Side-chain replacements in a nanobody designed against a HicB family antitoxin

The target, a type II toxin-antitoxin system HicB family antitoxin from Alphaproteobacteria: MKIEYAAKFAADEDGRIVVTFRDFPEAVTDGADMDEARKEAVDLLDSTLMFRMRYREDIPAPSKSHKGEELVVPDASVAVKIALYIAMRRGNITAAELSRRLGVDNREIQRILNPHHATKTERMDKAIKATGSRAIIELQPA

The starting nanobody (VHH): EVQLVESGGGLVQAGGSLRLSCVASGIILEENEIAWYRQPPGNERDWVATIKGRVKLLADSVKGRFTVSRDNAKNTLYLQMNSLEPEDTATYYCWDADNDIWGQGTLVTVSS

The site comprised target strand residues R16 and A27 to D30, loop residues P25, E26 and H116, and helical residues including D43, L44, S47, T48, F51, R54 and Y55. Numbering is sequential along each chain, with no antibody scheme applied. All structures and effects described here are predictions from a structural model, plausible but untested by experiment.

At the start, the binder's CDR2 loop ran alongside the target strand, with backbone hydrogen bonds from K56 to target V28 and from L58 to target E26. Binder R54 formed a salt bridge with target D30, while binder V55 and L57 lay against a helix. From the binder's framework, Y37, W47 and K63 reached target Y55, F51 and P25, respectively. E33 in CDR1 paired with the target's own R54.

Step 1. Three CDR2 replacements, V to T at position 55, L to F at position 57 and L to S at position 58, made predicted affinity fall sharply. Previously V55 had touched target D43 and L44, and L57 had rested against target A27, T48 and F51. The variant had no reliable pose, so added polarity at 55 and 58 could not be separated from added bulk at 57. The starting design was retained.

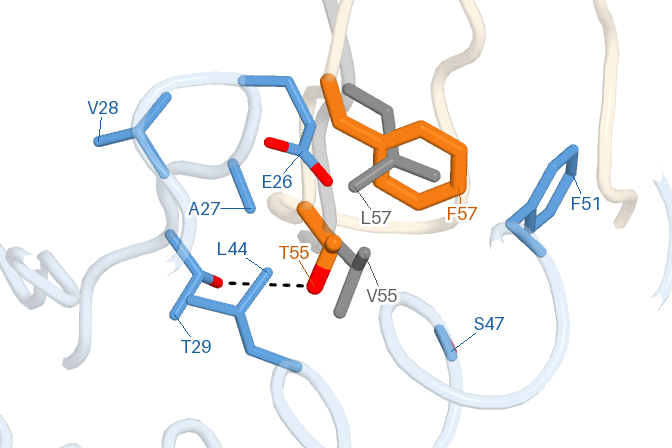
L to F at position 57 and V to T at position 55 near target A27, L44 and F51, with old side chains gray, new ones orange and target residues blue. Here and below, any dashes link polar atoms that lie close in one sampled model; only those that persist from model to model count as bonds in the text.

Step 2. With R to V at position 54, L to M at position 57 and L to Y at position 58, the nanobody was predicted to bind much more weakly. Binder R54 had hydrogen-bonded to target T29 and paired with target D30. Valine cannot form that salt bridge, a possible cause, but no dependable pose emerged and the replacements were not tested separately.

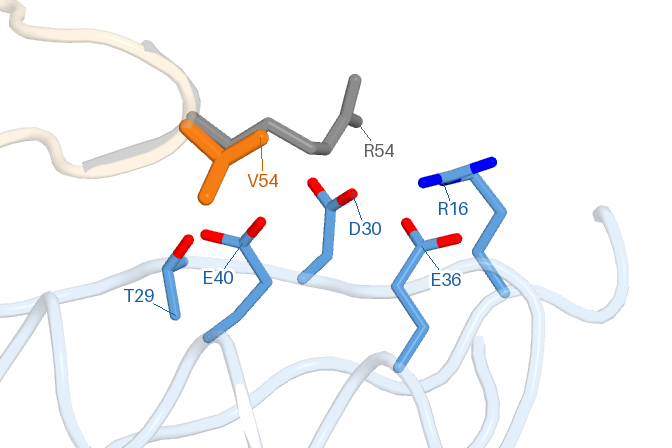
R to V at position 54 near target T29, D30 and E40, with the variant laid onto the earlier pose.

Step 3. T to V at position 50, in CDR2, raised predicted affinity. Threonine had only grazed target F51, whereas valine settled against it. The exchange of a hydroxyl for a methyl group kept the shape and probably gave the aromatic ring a better nonpolar partner. Binder Y37 also drew against target Y55, although K56 and K63 lost some packing. This variant became the best design so far.

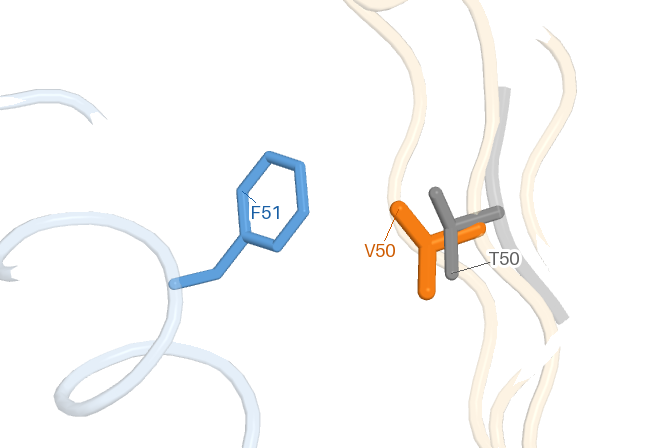
T to V at position 50 beside target F51.

Step 4. A to N at position 97, in CDR3, brought a large fall in predicted affinity. Alanine had made only a glancing contact with target R54, and the asparagine variant could not be placed with confidence. So slight an original contact did not explain the loss, and alanine stayed.

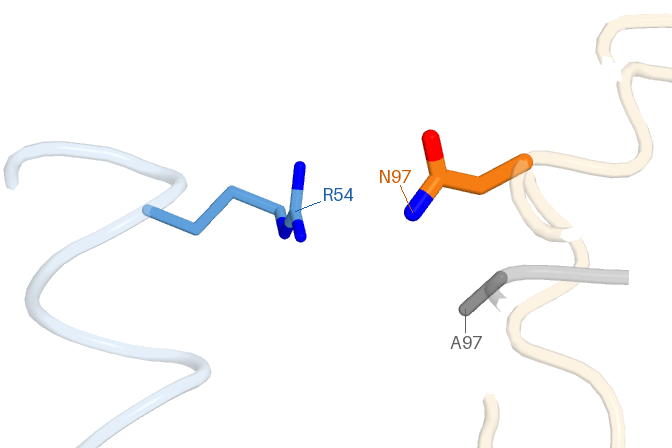
A to N at position 97 beside target R54.

Step 5. The combination of R to N at position 54, K to V at position 56 and L to N at position 58 was predicted to bind far more weakly. All three sites lay along the target strand, and the charge that had paired with target D30 was removed. Disruption of this strand pairing was plausible, but without a trustworthy pose no single replacement could be blamed.

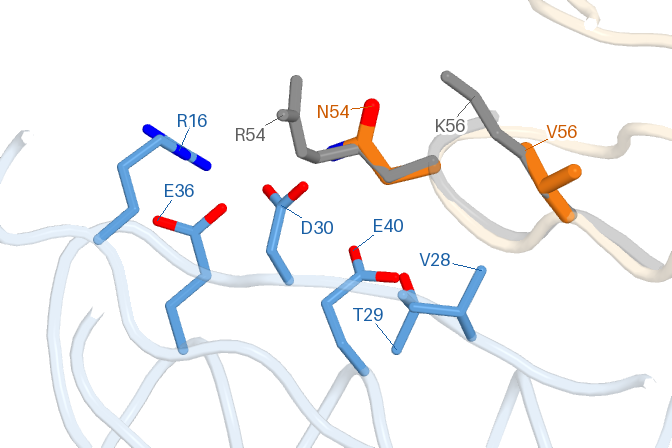
R to N at position 54 and K to V at position 56 near target V28, T29 and D30, with the variant laid onto the earlier pose.

Step 6. Predicted affinity dropped steeply after V to L at position 55. Valine had sat against target D43 and L44; leucine met target A27, S47 and F51 in a shifted pose. Binder Y37 and W47 lost their hold on target Y55 and F51, and binder E33 moved against those residues. Leucine's extra bulk apparently did not fit where valine had, so valine was kept.

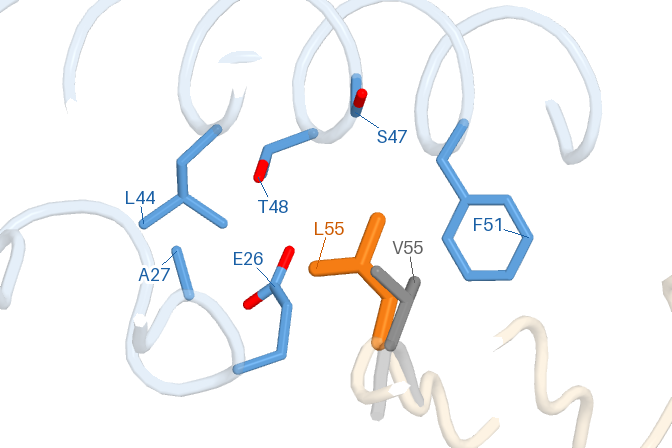
V to L at position 55 near target A27, S47 and F51, with the old binder laid onto the new pose.

Step 7. R to F at position 54, L to V at position 57 and A to I at position 97 together gave much weaker predicted binding and no convincing pose. The set removed the salt bridge to target D30, shortened the side chain facing target F51 and added bulk beside target R54. Any of these could have contributed.

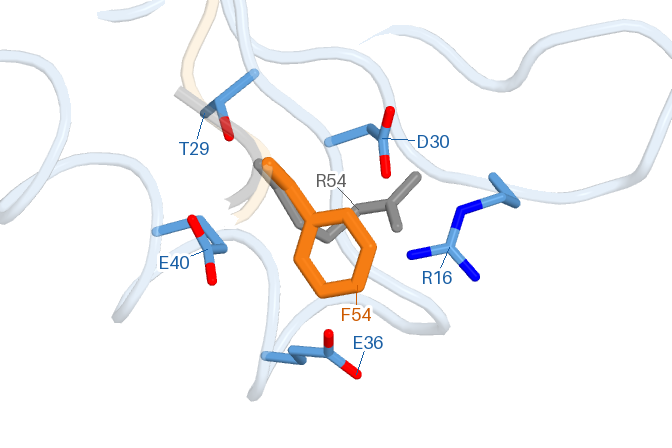
R to F at position 54 near target R16, T29 and D30, with the variant laid onto the earlier pose.

Step 8. L to I at position 57 was predicted to weaken binding greatly. Leucine had contacted target E26, A27, T48 and F51, but isoleucine reached only E26 and F51. Binder K63 also lost its hydrogen bond to the backbone of target P25. Since the two side chains are isomers, the result suggested that shape mattered here: isoleucine branches closer to the backbone and seemed to fill the space less well.

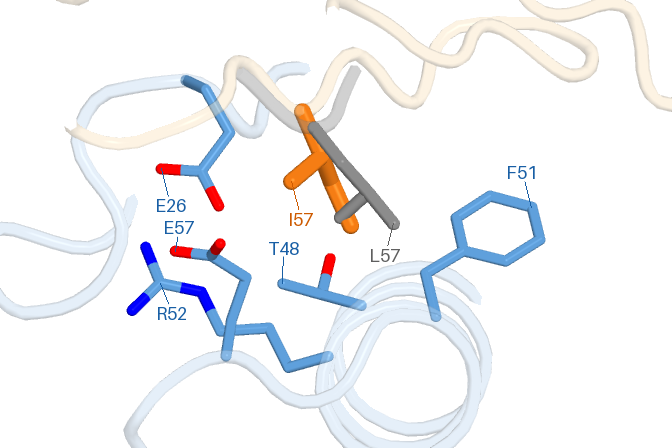
L to I at position 57 near target E26, T48 and F51, with the old binder laid onto the new pose.

Step 9. With A to Y at position 97, the nanobody was predicted to bind more tightly. Where alanine had scarcely reached target R54, tyrosine hydrogen-bonded to it and lay against both it and target H116. Binder K63 regained its packing with target P25. A broad aromatic ring suits an arginine neighbor, and probably offered a surface that the smaller asparagine could not. Y97 joined V50 in the best design so far.

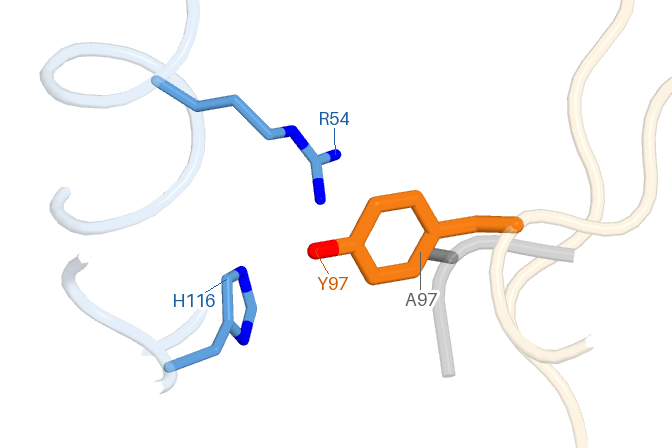
A to Y at position 97 beside target R54 and H116.

Step 10. V to K at position 55 lowered predicted affinity. Lysine kept valine's contacts with target D43 and L44, and added a salt bridge to D43 and a hydrogen bond to target S47. However, binder L57 came away from target A27 and T48, and Y97 from target H116. The new polar bonds apparently did not repay the packing lost around a longer side chain, and valine remained.

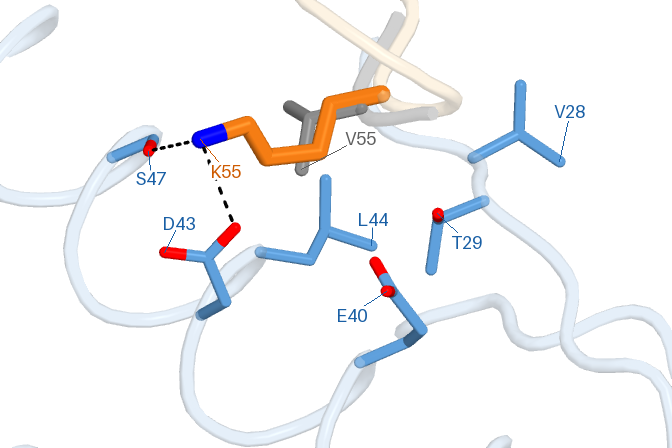
V to K at position 55 near target D43, L44 and S47.

Step 11. Much weaker binding was predicted for V to E at position 50, which yielded no reliable pose. Valine had rested on target F51, and placing a carboxylate against that nonpolar ring would probably carry a high cost in lost hydration. This reading agreed with the earlier preference for valine over threonine.

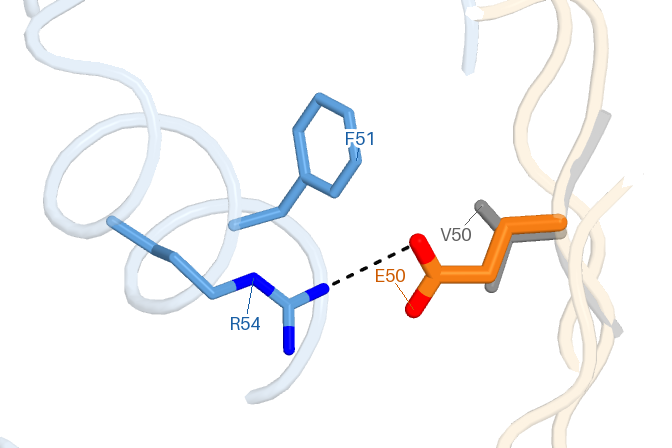
V to E at position 50 near target F51 and R54.

Step 12. N to D at position 32, in CDR1, left predicted affinity essentially unchanged. Neither side chain made a lasting contact with the target, so the added charge presumably had little to act on. The replacement was not carried forward.

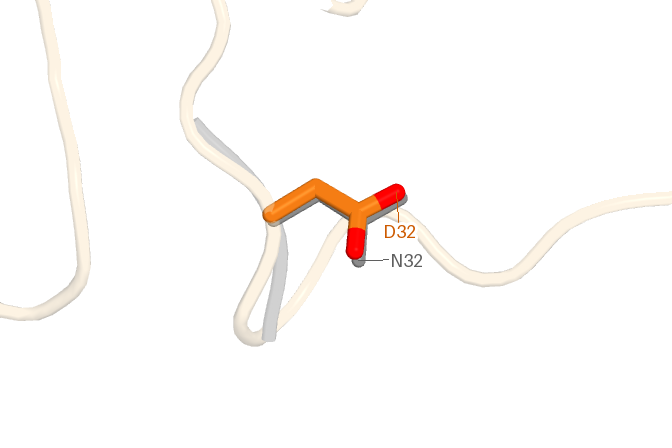
N to D at position 32, with no target residue close enough to be drawn.

Step 13. After K to M at position 56, predicted affinity fell a long way. Lysine had lain against target V28 and shared a backbone hydrogen bond with it; methionine merely brushed target E26. The pose shifted, separating binder Y37 from target Y55 and binder W47 from target F51. Methionine can make the same backbone bond, so the loss of positive charge near an acidic stretch of the target was a possible cause. Lysine was retained.

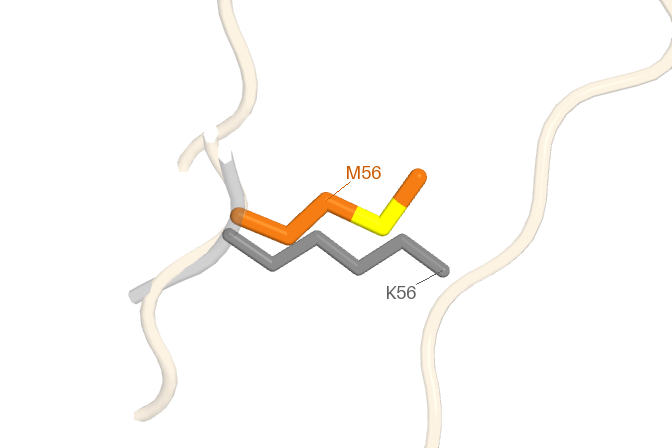
K to M at position 56, with the old binder laid onto the new pose and no target residue close enough to be drawn.

Step 14. A variant carrying R to K at position 54, L to R at position 57 and Y to W at position 97 was predicted to bind far more weakly, with no settled pose. Position 54 kept its charge, but 57 brought a charge to where leucine had met target A27 and F51, and 97 lost its hydroxyl beside target R54. Burial of the new arginine was a reasonable suspect, though it was not isolated.

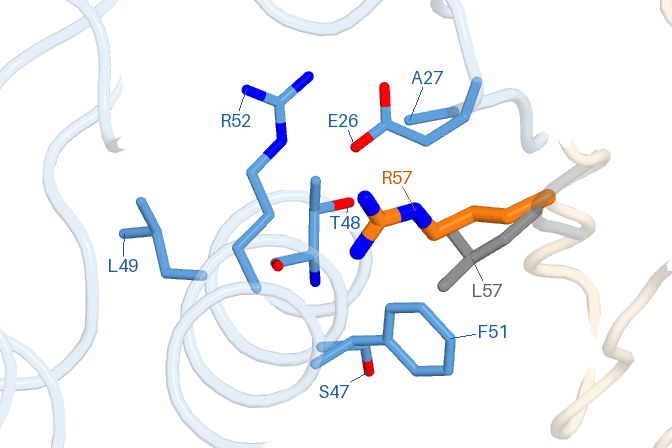
L to R at position 57 near target A27, T48 and F51, with the variant laid onto the earlier pose.

Step 15. K to R at position 56, L to Y at position 58 and D to N at position 98 together made predicted affinity rise. The backbone bonds from 56 and 58 to target V28 and E26 survived. Binder R56 added a salt bridge to target D30, while Y58 took over the packing against V28 that lysine had provided. Position 98 made no persistent contact before or after, and binder L57 lost touch with target T48. The new strand contacts offered a likely explanation, although credit belonged to the set. All three entered the best design so far.

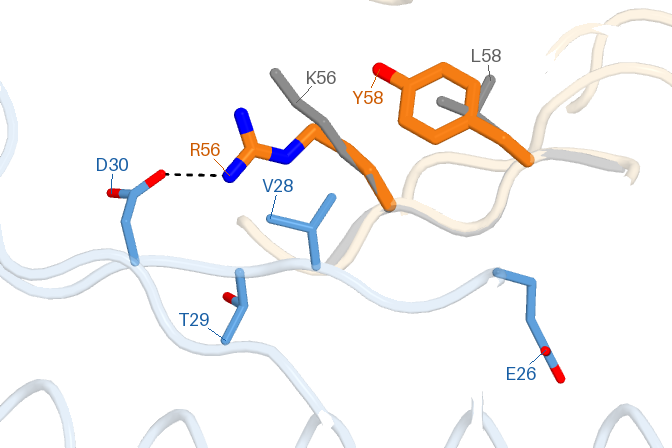
K to R at position 56 and L to Y at position 58 near target E26, V28 and D30.

Step 16. R to E at position 54, L to V at position 57 and Y to E at position 58 caused a large drop in predicted affinity. The nanobody adopted a different pose, in which neither glutamate held a steady contact and binder V57 met target E57 instead of E26, A27 and F51. Repulsion from target D30 and E26 may have displaced the loop, but the shorter side chain at 57 could also have contributed.

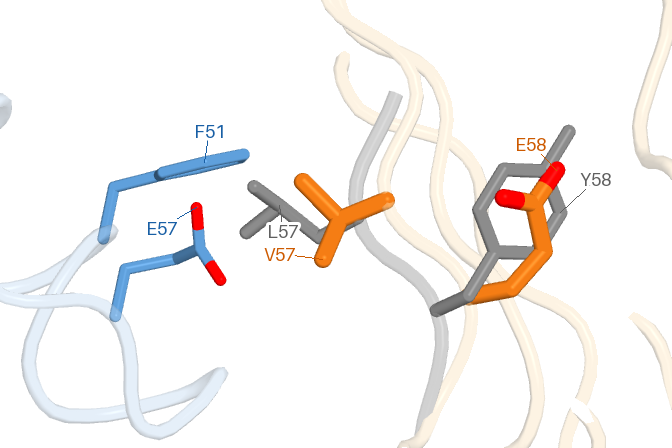
L to V at position 57 and Y to E at position 58, with target F51 and E57 drawn and the old binder laid onto the new pose.

Step 17. Y to K at position 58 was predicted to bind more weakly. The backbone hydrogen bond to target E26 persisted, but the packing against target V28 disappeared, and lysine formed no salt bridge in return. This single replacement supported a role for the tyrosine ring in covering V28, and Y58 stayed.

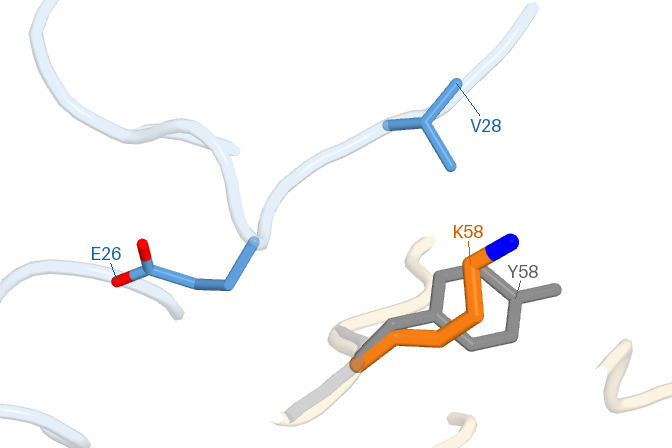
Y to K at position 58 near target E26 and V28.

Step 18. For L to Y at position 57, predicted affinity fell sharply and no credible pose was found. Leucine had fitted among target E26, A27 and F51, where a rigid, hydroxyl-bearing ring was probably too large. Together with the isoleucine result, this pointed to a space closely matched to leucine.

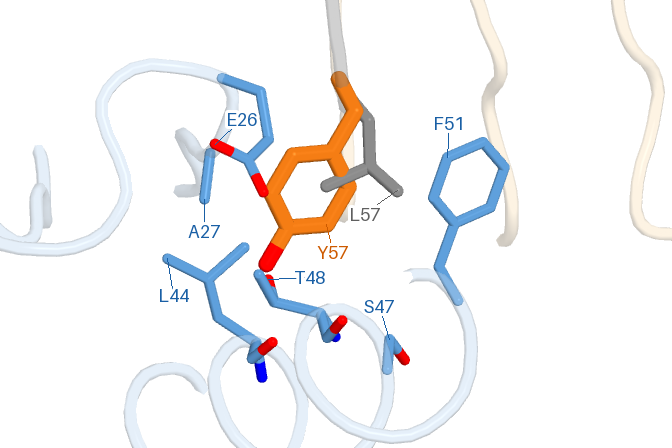
L to Y at position 57 near target E26, A27 and F51, with the variant laid onto the earlier pose.

The best design overall came from step 15 and carried V50, R56, Y58, Y97 and N98. Its interface was modelled with confidence, and it was predicted to bind much more tightly than the starting nanobody.

Its sequence: EVQLVESGGGLVQAGGSLRLSCVASGIILEENEIAWYRQPPGNERDWVAVIKGRVRLYADSVKGRFTVSRDNAKNTLYLQMNSLEPEDTATYYCWDYNNDIWGQGTLVTVSS

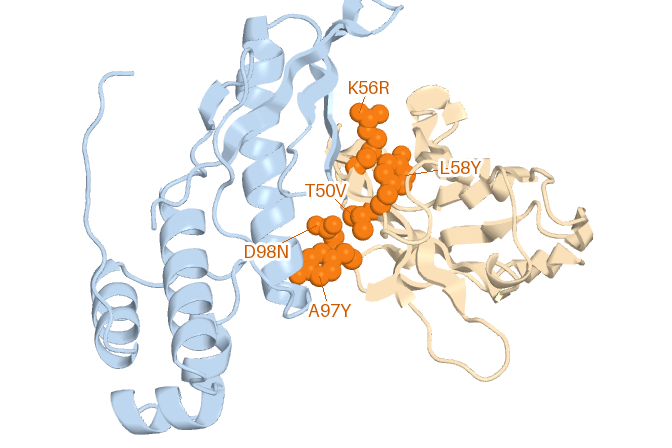
The whole final complex, with the target pale blue, the binder pale orange and side chains that differ from the start as orange spheres.

The predictions favored a binder whose CDR2 backbone paired with target E26 and V28, with positive side chains at 54 and 56 facing target D30 and tyrosine at 58 covering V28. Every variant that replaced binder R54 fared badly, although each carried other changes. Against the target helix, they favored closely fitting nonpolar residues: valine at 50 beside F51, valine at 55 against D43, L44 and S47, and leucine at 57 between the strand and F51. Tyrosine was preferred at 97, lying against target R54. Binder E33, Y37, W47 and K63 completed the interface but were never varied.

The changes to avoid, on these predictions, were longer side chains at 55, altered branching or an aromatic ring at 57, negative charge at 50, methionine at 56, lysine at 58 and asparagine at 97. Even a new salt bridge was disfavored when neighboring packing was lost along with it.